# A nanobody against a Gorillibacterium DUF1934 protein

An arginine sits on a strand of our target, a DUF1934 domain-containing protein from Gorillibacterium, in a site otherwise rich in hydrophobic side chains and glutamates. The binder is a nanobody (VHH). All structures and effects on binding here are computed, and none has been tested experimentally.

Target sequence: MNNKNKVKLTLNSCSNEETICLTYLADRYVKGVNQYFRYTEVEGTGRTVTLLKVGPEEIRVIRQGDIESEQTFAVGEFRPGFYRTEQGTLQLSTQTSLVSVHLEEGLGTVEWAYEMHLAGEFVGKYQLAVLIEEAGLC

Starting nanobody: QVQLQESGGGLVQPGGSLRLSCIASGRTFSIDIMGWFRQVPGKERTFVSGIILATGKTYYVNSVKGRFTISRDRAKNTVYLQMNSLKPEDTAVYYCAAMTFLFSEIYWGQGTQVTVSS

The predicted pose of the binder on its target:
């Protein structure tokens, strides 16, 4: 049985009173209680691969490209993360206020909200919602 | 998604002053931090100064503390670097940078030359 699917991710993000809506074609994988979604972003000559790991109570976002990063989101917990550039690695942390996962066979909604801190200094506040649907051509 | 335009470089005598400007356009709401880096030919680009846009918290490399001041004008999506008491060691190409943590991206301007020479 093949556990790999193509899905459409619609990302809605609200930051600083503006909303962004982006759509990606992603590969879906299941491993134990976790669901994984992998997609690629292209901007100019740059290319970033994102892995979105969705657990029952935890979200992890891993990005690989010119900038490498990893952030973990779990309600009520301070979690360390990083943002790696050619000029050095920044220590980032997230304090998450919401993780809401409603998935049936990898389709549905995932939502999380958090504050980001750089070395203990507040940077910004974020809320993300991901709608996951069957891809029309899969 | 974000374009950065620098201005304000030039030739100045030791002890002089310059003010650099960097205007951001495009998807500017996603920018968390803006700042300045500088590069001498044959060497790596190094940090000079940065500012957290949401709070105005500023950072400086030790060699410029007390001489350089970073500031922001949020209405104009612009950051400035006021460079006072310039030294020959400050000679470099100065690059504006913008960082977005939501998208894990860093954007660079094209650079502006600052030359401090007697």
């Amino acid at each position: 049985m093949n556990n790999k699917n193509k899905v459409k991710l619609t990302l809605n993000s609200c930051s600083n009173e503006e909303t962004i809506c982006l759509t990606y074609l992603a590969d879906r994988y299941v491993k134990g209680v976790n669901q994984y979604f992998r997609y690629t972003e292209v901007e100019g000559t740059g290319r970033t691969v994102t892995l979105l790991k969705v657990g029952p109570e935890e979200i992890r976002v891993i990005r690989q490209g010119d900038i490498e990063s990893e952030q973990t989101f779990a309600v009520g917990e301070f979690r360390p993360g990083f943002y790696r550039t050619e000029q050095g690695t920044l220590q980032l942390s997230t304090q998450t206020s919401l993780v809401s996962v409603h998935l049936e066979e990898g389709l549905g909604t995932v939502e999380w909200a958090y504050e980001m801190h750089l070395a203990g200094e507040f940077v910004g506040k974020y809320q993300l919602a991901v709608l996951i649907e069957e891809a029309g051509l899969c | 998604q974000v374009q950065l335009q620098e201005s304000g470089g030039g030739l100045v005598q030791p002890g002089g002053s310059l003010r650099l400007s960097c205007i951001a356009s495009g998807r500017t709401f996603s920018i968390d931090i803006m700042g300045w880096f500088r590069q001498v030919p044959g060497k790596e680009r190094t940090f000079v100064s940065g500012i957290i846009l949401a709070t105005g918290k500023t950072y400086y490399v030790n060699s410029v503390k007390g001489r350089f001041t970073i500031s922001r004008d949020r209405a104009k999506n612009t950051v400035y670097l006021q460079m006072n008491s310039l030294k020959p060691e400050d000679t470099a190409v100065y690059y504006c940078a913008a960082m977005t943590f939501l998208f894990s991206e860093i954007y660079w301007g094209q650079g502006t030359q600052v030359t401090v020479s007697s």

Numbering runs sequentially along each chain, with no antibody scheme. Target residues are labelled as such, and all others belong to the binder. Each trial makes one or more swaps in the working design, the best so far, and is judged against it.

## CDR3 and CDR1 against the target's strands

Trial 1. Given p.Phe29Arg in CDR1, with p.Thr100Met and p.Ser104Asn in CDR3, the variant is expected to surpass the starting design. Asn104 keeps serine's hydrogen bond to target Ser69 and adds packing and a hydrogen bond to the backbone of target Ile67. Arg29 stays on target Glu18 but leaves target Ile20, while Met100, like threonine, only grazes target Tyr83. The new bond may help, though no swap is isolated. All three carry forward.

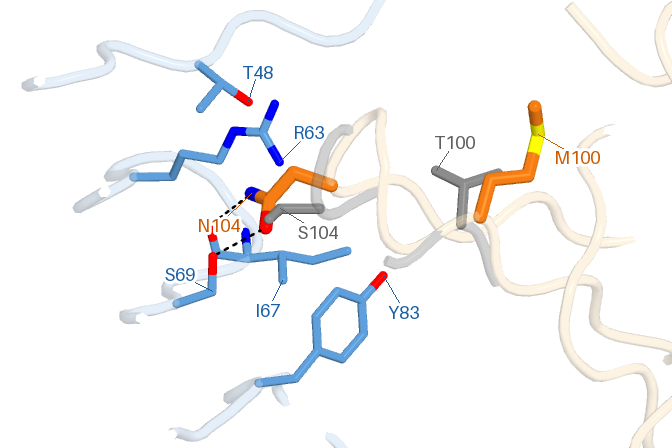
Swaps p.Ser104Asn and p.Thr100Met, old side chains gray and new ones orange, with target Arg63, Ile67, Ser69 and Tyr83 in blue. The close-ups each come from a single predicted structure, whose polar contacts are dashed; the discussion ignores those that don't recur across predictions.

Trial 2. As for p.Asn104Gln, the nanobody is predicted to end up binding far worse. Glutamine still bonds to target Ser69 but loses target Ile67, and the backbones of Phe101 and Leu102 lose their hydrogen bonds to target Arg63. One extra methylene apparently misplaces the amide and shifts the loop. Asn104 stays.

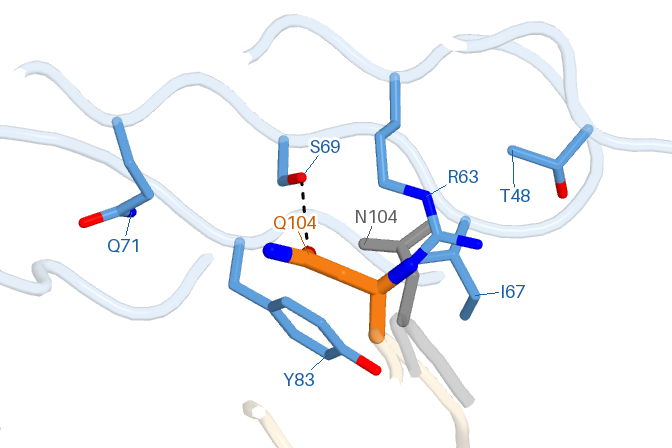
Swap p.Asn104Gln with target Arg63, Ile67, Ser69 and Tyr83.

Trial 3. Following p.Asp32Val in CDR1, the modelled complex is far less stable. Asp32 rests against target Val123 and hydrogen-bonds to target Tyr126. Valine's side chain cannot make that bond, a plausible cause, but the variant cannot be placed reliably, so its contacts are unknown. Asp32 stays.

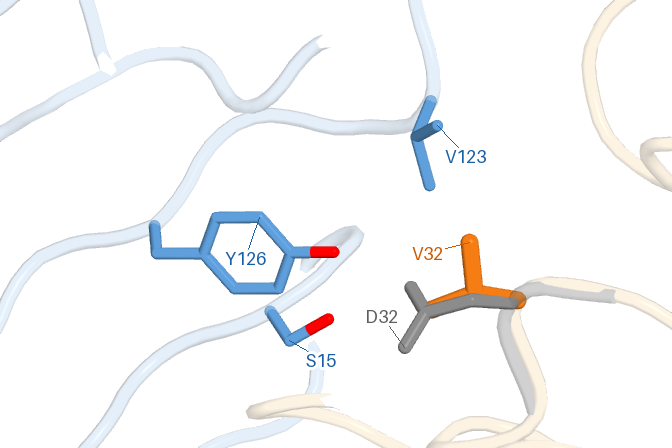
Swap p.Asp32Val, laid onto the earlier design's pose, with target Ser15, Val123 and Tyr126.

Trial 4. Under p.Ser30Leu in CDR1, the interface is predicted to become stronger. Serine hydrogen-bonds to target Glu18, whereas leucine lies against target Glu18 and Ile20. Nearby, Phe103 regains a contact with target Leu22. Covering nonpolar surface seems worth more here than polar bonds that water can also supply. Leu30 joins the working design.

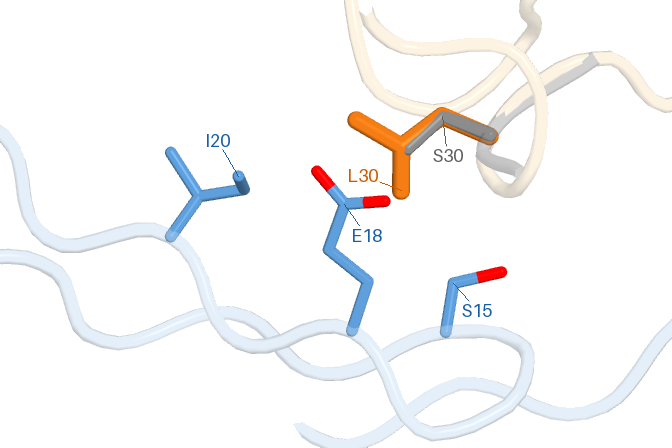
Swap p.Ser30Leu with target Ser15, Glu18 and Ile20.

## The middle of CDR3 and the neighbouring loops

Trial 5. With p.Phe101Val, p.Asn104Ala and p.Ile106Leu, all in CDR3, the computed interface is far worse than the working design's. Phe101 nestles among target Tyr83, Leu90, Leu92, Met116 and Val123, of which valine reaches only the methionine. Ala104 loses the amide's hydrogen bonds, and Leu106 slips away from target Ile67 and Thr85. Any of these losses could matter, and no swap is kept.

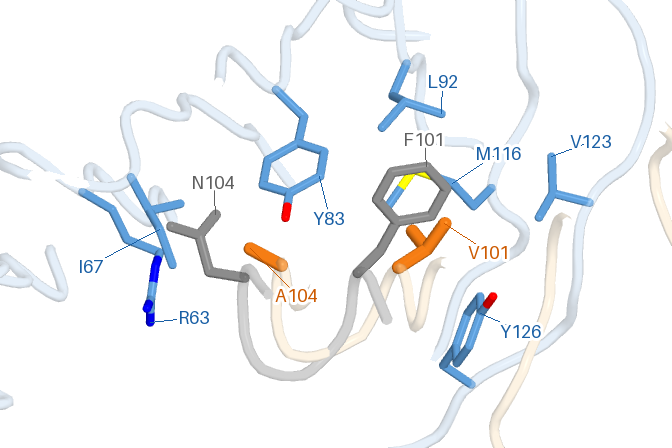
Swaps p.Phe101Val and p.Asn104Ala with target Arg63, Ile67, Tyr83 and Met116.

Trial 6. Given p.Ile31Leu in CDR1, p.Phe101Val and p.Ile106Leu, the variant is expected to fall far short of the working design. Position 31 has little contact before or after. Val101 touches only target Met116 and Tyr126, and Leu106 merely brushes the surface. Asn104 is unchanged this time, so lost hydrophobic packing seems costly in itself. All three swaps are dropped.

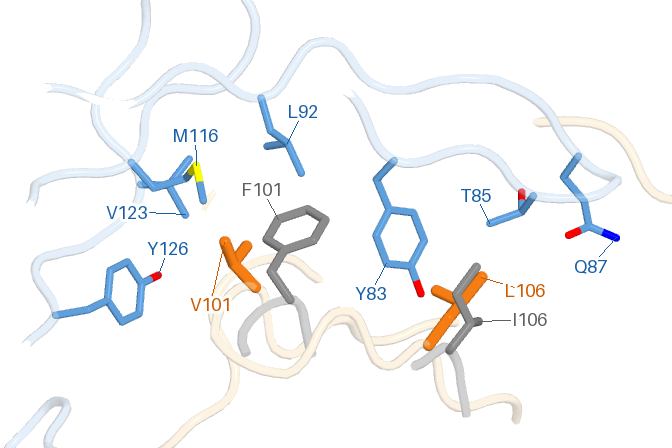
Swaps p.Phe101Val and p.Ile106Leu with target Tyr83, Thr85, Met116 and Tyr126.

Trial 7. As for p.Leu30Ile, p.Asn104Pro and p.Glu105Ser, predicted binding ends up worse. Ile30 keeps leucine's partners, and Ser105 keeps glutamate's contacts with target Glu43 and Tyr83. Proline loses the hydrogen bonds to target Ile67 and Ser69, making it the likeliest cause, though an unproven one. The working design stands.

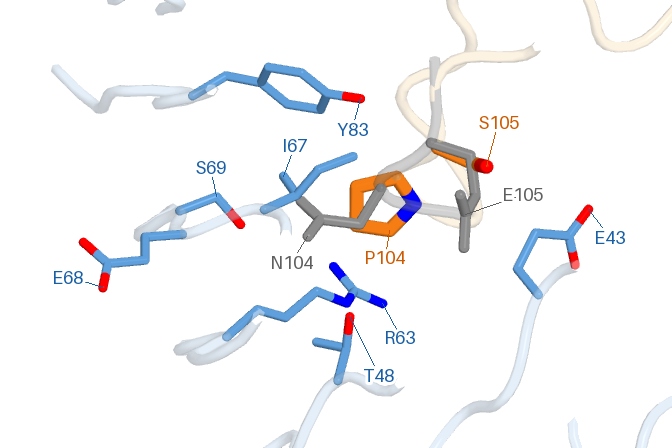
Swaps p.Asn104Pro and p.Glu105Ser with target Glu43, Arg63, Ile67, Ser69 and Tyr83.

Trial 8. Following p.Arg27Asn in CDR1, the complex is computed to be less stable. Arginine lies against target Ile20, while asparagine hardly reaches target Glu18 or Ile20. Arginine's long carbon stem probably supplies packing that a short amide cannot. Arg27 stays.

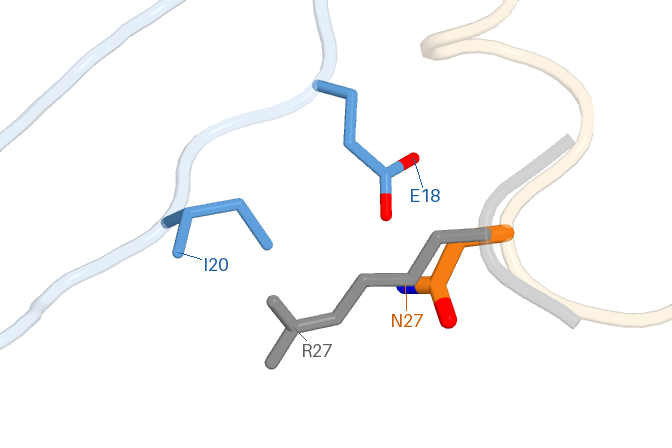
Swap p.Arg27Asn with target Glu18 and Ile20.

Trial 9. Under p.Phe101Leu, the modelled interface becomes weaker. Leucine holds on to target Tyr83 and Leu92 but loses target Leu90, Met116 and Val123, along with a backbone hydrogen bond to target Arg63. This lone swap suggests that being hydrophobic is not enough: the patch needs the breadth of the ring. Phe101 stays.

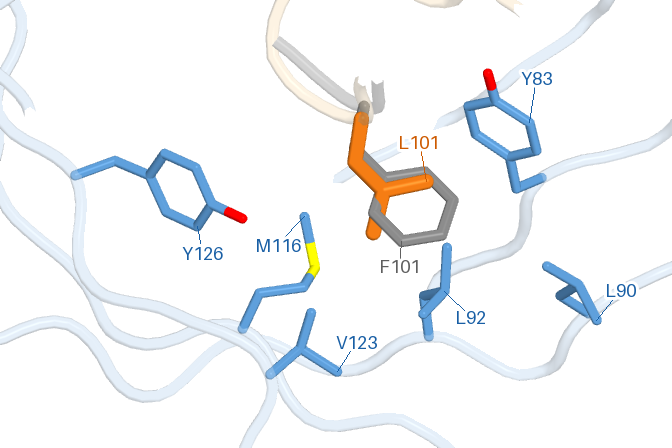
Swap p.Phe101Leu with target Tyr83, Leu90, Leu92, Met116 and Val123.

Trial 10. With p.Tyr59His in CDR2, p.Phe101Leu and p.Asn104Asp, the predicted interface is far worse. Position 59 is peripheral either way, and Leu101 again covers less of the patch. Asp104 gains a salt bridge to target Arg63 but, lacking the amide's donor, loses the bond to the backbone of target Ile67. The charge pair does not rescue this combination, which is discarded.

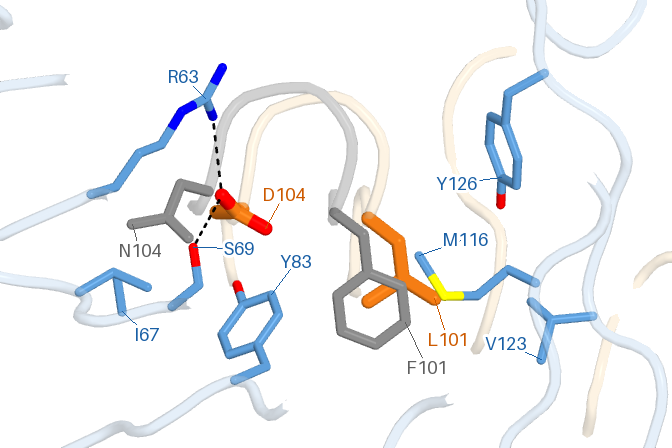
Swaps p.Phe101Leu and p.Asn104Asp with target Arg63, Ile67, Ser69, Tyr83 and Val123.

## CDR3 around target Glu43 and Tyr83

Trial 11. Given p.Phe103His, p.Glu105Lys and p.Ile106Asp, the variant is expected to outdo the working design. Lys105 replaces an acid beside target Glu43 and forms a salt bridge with it, keeping the backbone bond to target Tyr83. Asp106 leaves target Thr85, stays on target Ile67 and hydrogen-bonds to target Tyr83. His103 retains target Ile20 but loses target Leu22. The charge reversal is an attractive explanation, although it is not tested alone. All three swaps carry forward.

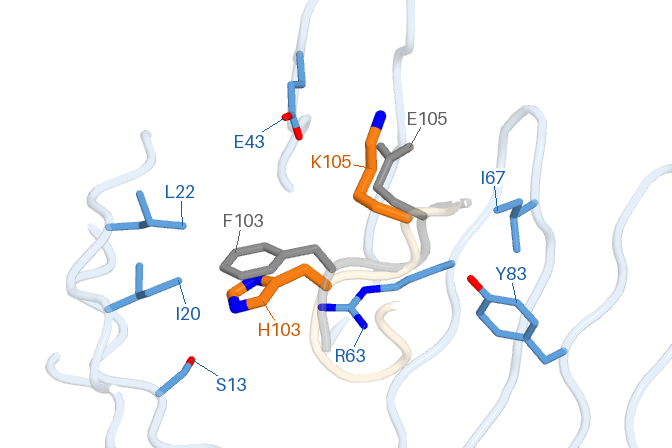
Swaps p.Glu105Lys and p.Phe103His with target Ile20, Leu22, Glu43 and Tyr83.

Trial 12. As for p.Arg29Asn, p.Asn104Phe and p.Tyr107Asn, the nanobody is predicted to bind worse. Asn29 gives up the salt bridge that Arg29 now makes with target Glu17, and Asn107 loses tyrosine's packing and hydrogen bond with target Glu43. Phe104 trades hydrogen bonds for packing against target Ser69, Gln71, Tyr83, Leu92 and Met116. That broad contact apparently cannot offset the combined losses, and nothing is kept.

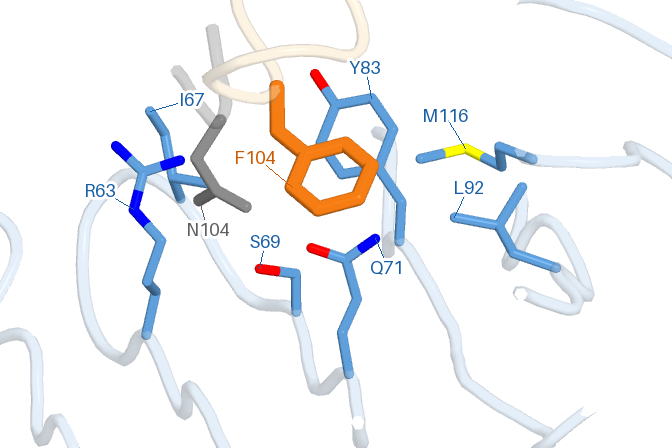
Swap p.Asn104Phe with target Ser69, Gln71, Tyr83, Leu92 and Met116.

Trial 13. Following p.Ile31Leu, p.Phe101Val and p.Asn104Ala, the modelled complex is far less stable. Leu31 has no lasting contact, Val101 misses most of the hydrophobic patch, and Ala104 loses the bonds to target Ile67 and Ser69. The unchanged Asp106 also lets go of target Tyr83, suggesting that the disturbance spreads along the loop. The working design stands.

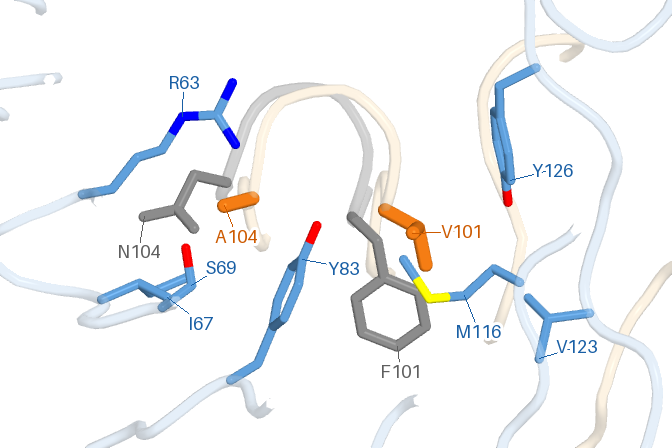
Swaps p.Phe101Val and p.Asn104Ala with target Ile67, Ser69, Tyr83, Met116 and Tyr126.

## The surface around target Ser13 and Tyr126

Trial 14. Under p.Leu102Phe in CDR3, the interface is expected to be neither much stronger nor much weaker. Leucine contacts target Ser13, Tyr126 and Leu128, while the ring contacts target Leu11, Phe73, Trp112 and Leu128. Both keep the backbone bond to target Arg63. One set of packing seems to substitute for the other, and Leu102 stays.

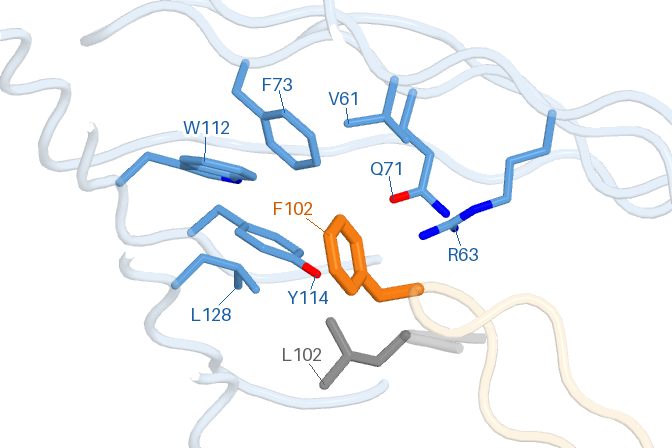
Swap p.Leu102Phe with target Arg63, Phe73, Trp112 and Leu128.

Trial 15. With p.His103Tyr, the computed interface is about equal to the working design's. Both rings lean on target Ile20, and tyrosine's added contact with target Ser13 appears to bring little. His103 stays.

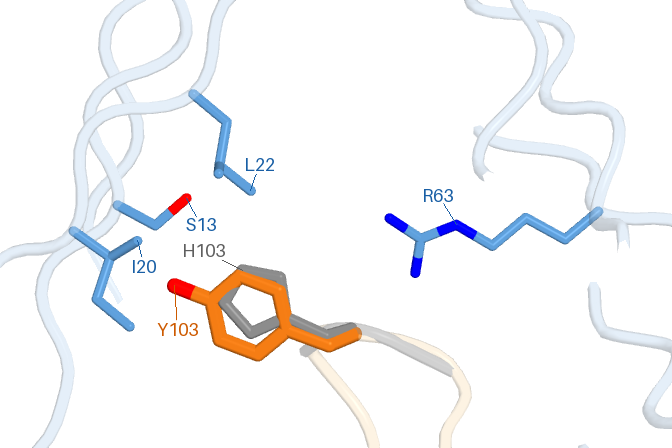
Swap p.His103Tyr with target Ser13, Ile20, Leu22 and Arg63.

Trial 16. Given p.Leu102Pro, the variant is expected to bind far less well than the working design. Proline keeps only target Tyr126, losing the other packing and the backbone bond to target Arg63. Asn104 and Lys105 also lose their bonds to target Ile67 and Tyr83, respectively. Since phenylalanine is tolerated, proline's short reach and constrained backbone are the probable causes. Leu102 stays.

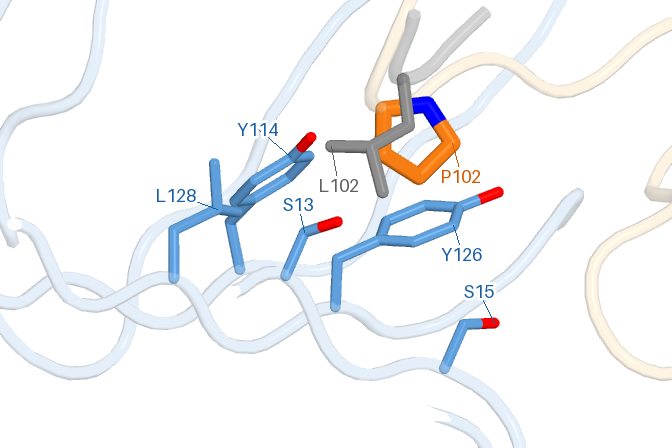
Swap p.Leu102Pro with target Ser13, Tyr126 and Leu128.

Trial 17. As for p.Leu30Gly and p.Asp32Gly in CDR1, with p.Ile52Val in CDR2, predicted binding ends up far worse. In the working design, Leu30 covers target Glu18 and Ile20, Asp32 bonds to target Tyr126, and Ile52 meets target Glu121 and Val123. Trimming all three may remove these contacts and loosen CDR1, but the variant's placement is too uncertain to show this. None is kept.

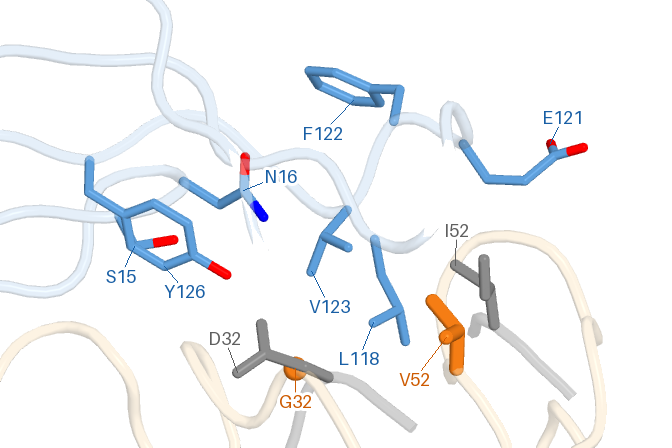
Swaps p.Ile52Val and p.Asp32Gly with target Glu121, Phe122, Val123 and Tyr126.

## The whole interface

The best design is the one from trial 11, predicted to bind far better than the start. It carries p.Phe29Arg, p.Ser30Leu, p.Thr100Met, p.Phe103His, p.Ser104Asn, p.Glu105Lys and p.Ile106Asp.

Final nanobody: QVQLQESGGGLVQPGGSLRLSCIASGRTRLIDIMGWFRQVPGKERTFVSGIILATGKTYYVNSVKGRFTISRDRAKNTVYLQMNSLKPEDTAVYYCAAMMFLHNKDYWGQGTQVTVSS

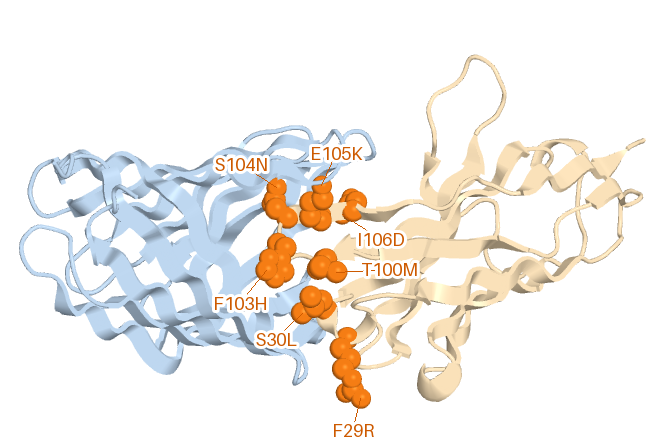
The final complex, with the target pale blue, the binder pale orange and side chains that differ from the start as orange spheres.

The predictions favor a CDR3 that combines broad packing with well-placed hydrogen bonds. They prefer phenylalanine at 101 for the patch around target Tyr83 and Met116, and asparagine at 104 to bridge target Ile67 and Ser69. Position 102 takes leucine or phenylalanine, with its backbone bonded to target Arg63, and 103 accepts histidine or tyrosine. Lys105 facing target Glu43 and Asp106 facing target Tyr83 are favored as part of a group.

In CDR1, the predictions favor a long side chain at 27 and leucine at 30 over target Ile20, with Asp32 bonding to target Tyr126. They argue against smaller side chains at 27 or 101, valine at 32, proline at 102, and swaps at 104 that give up the bond to the backbone of target Ile67.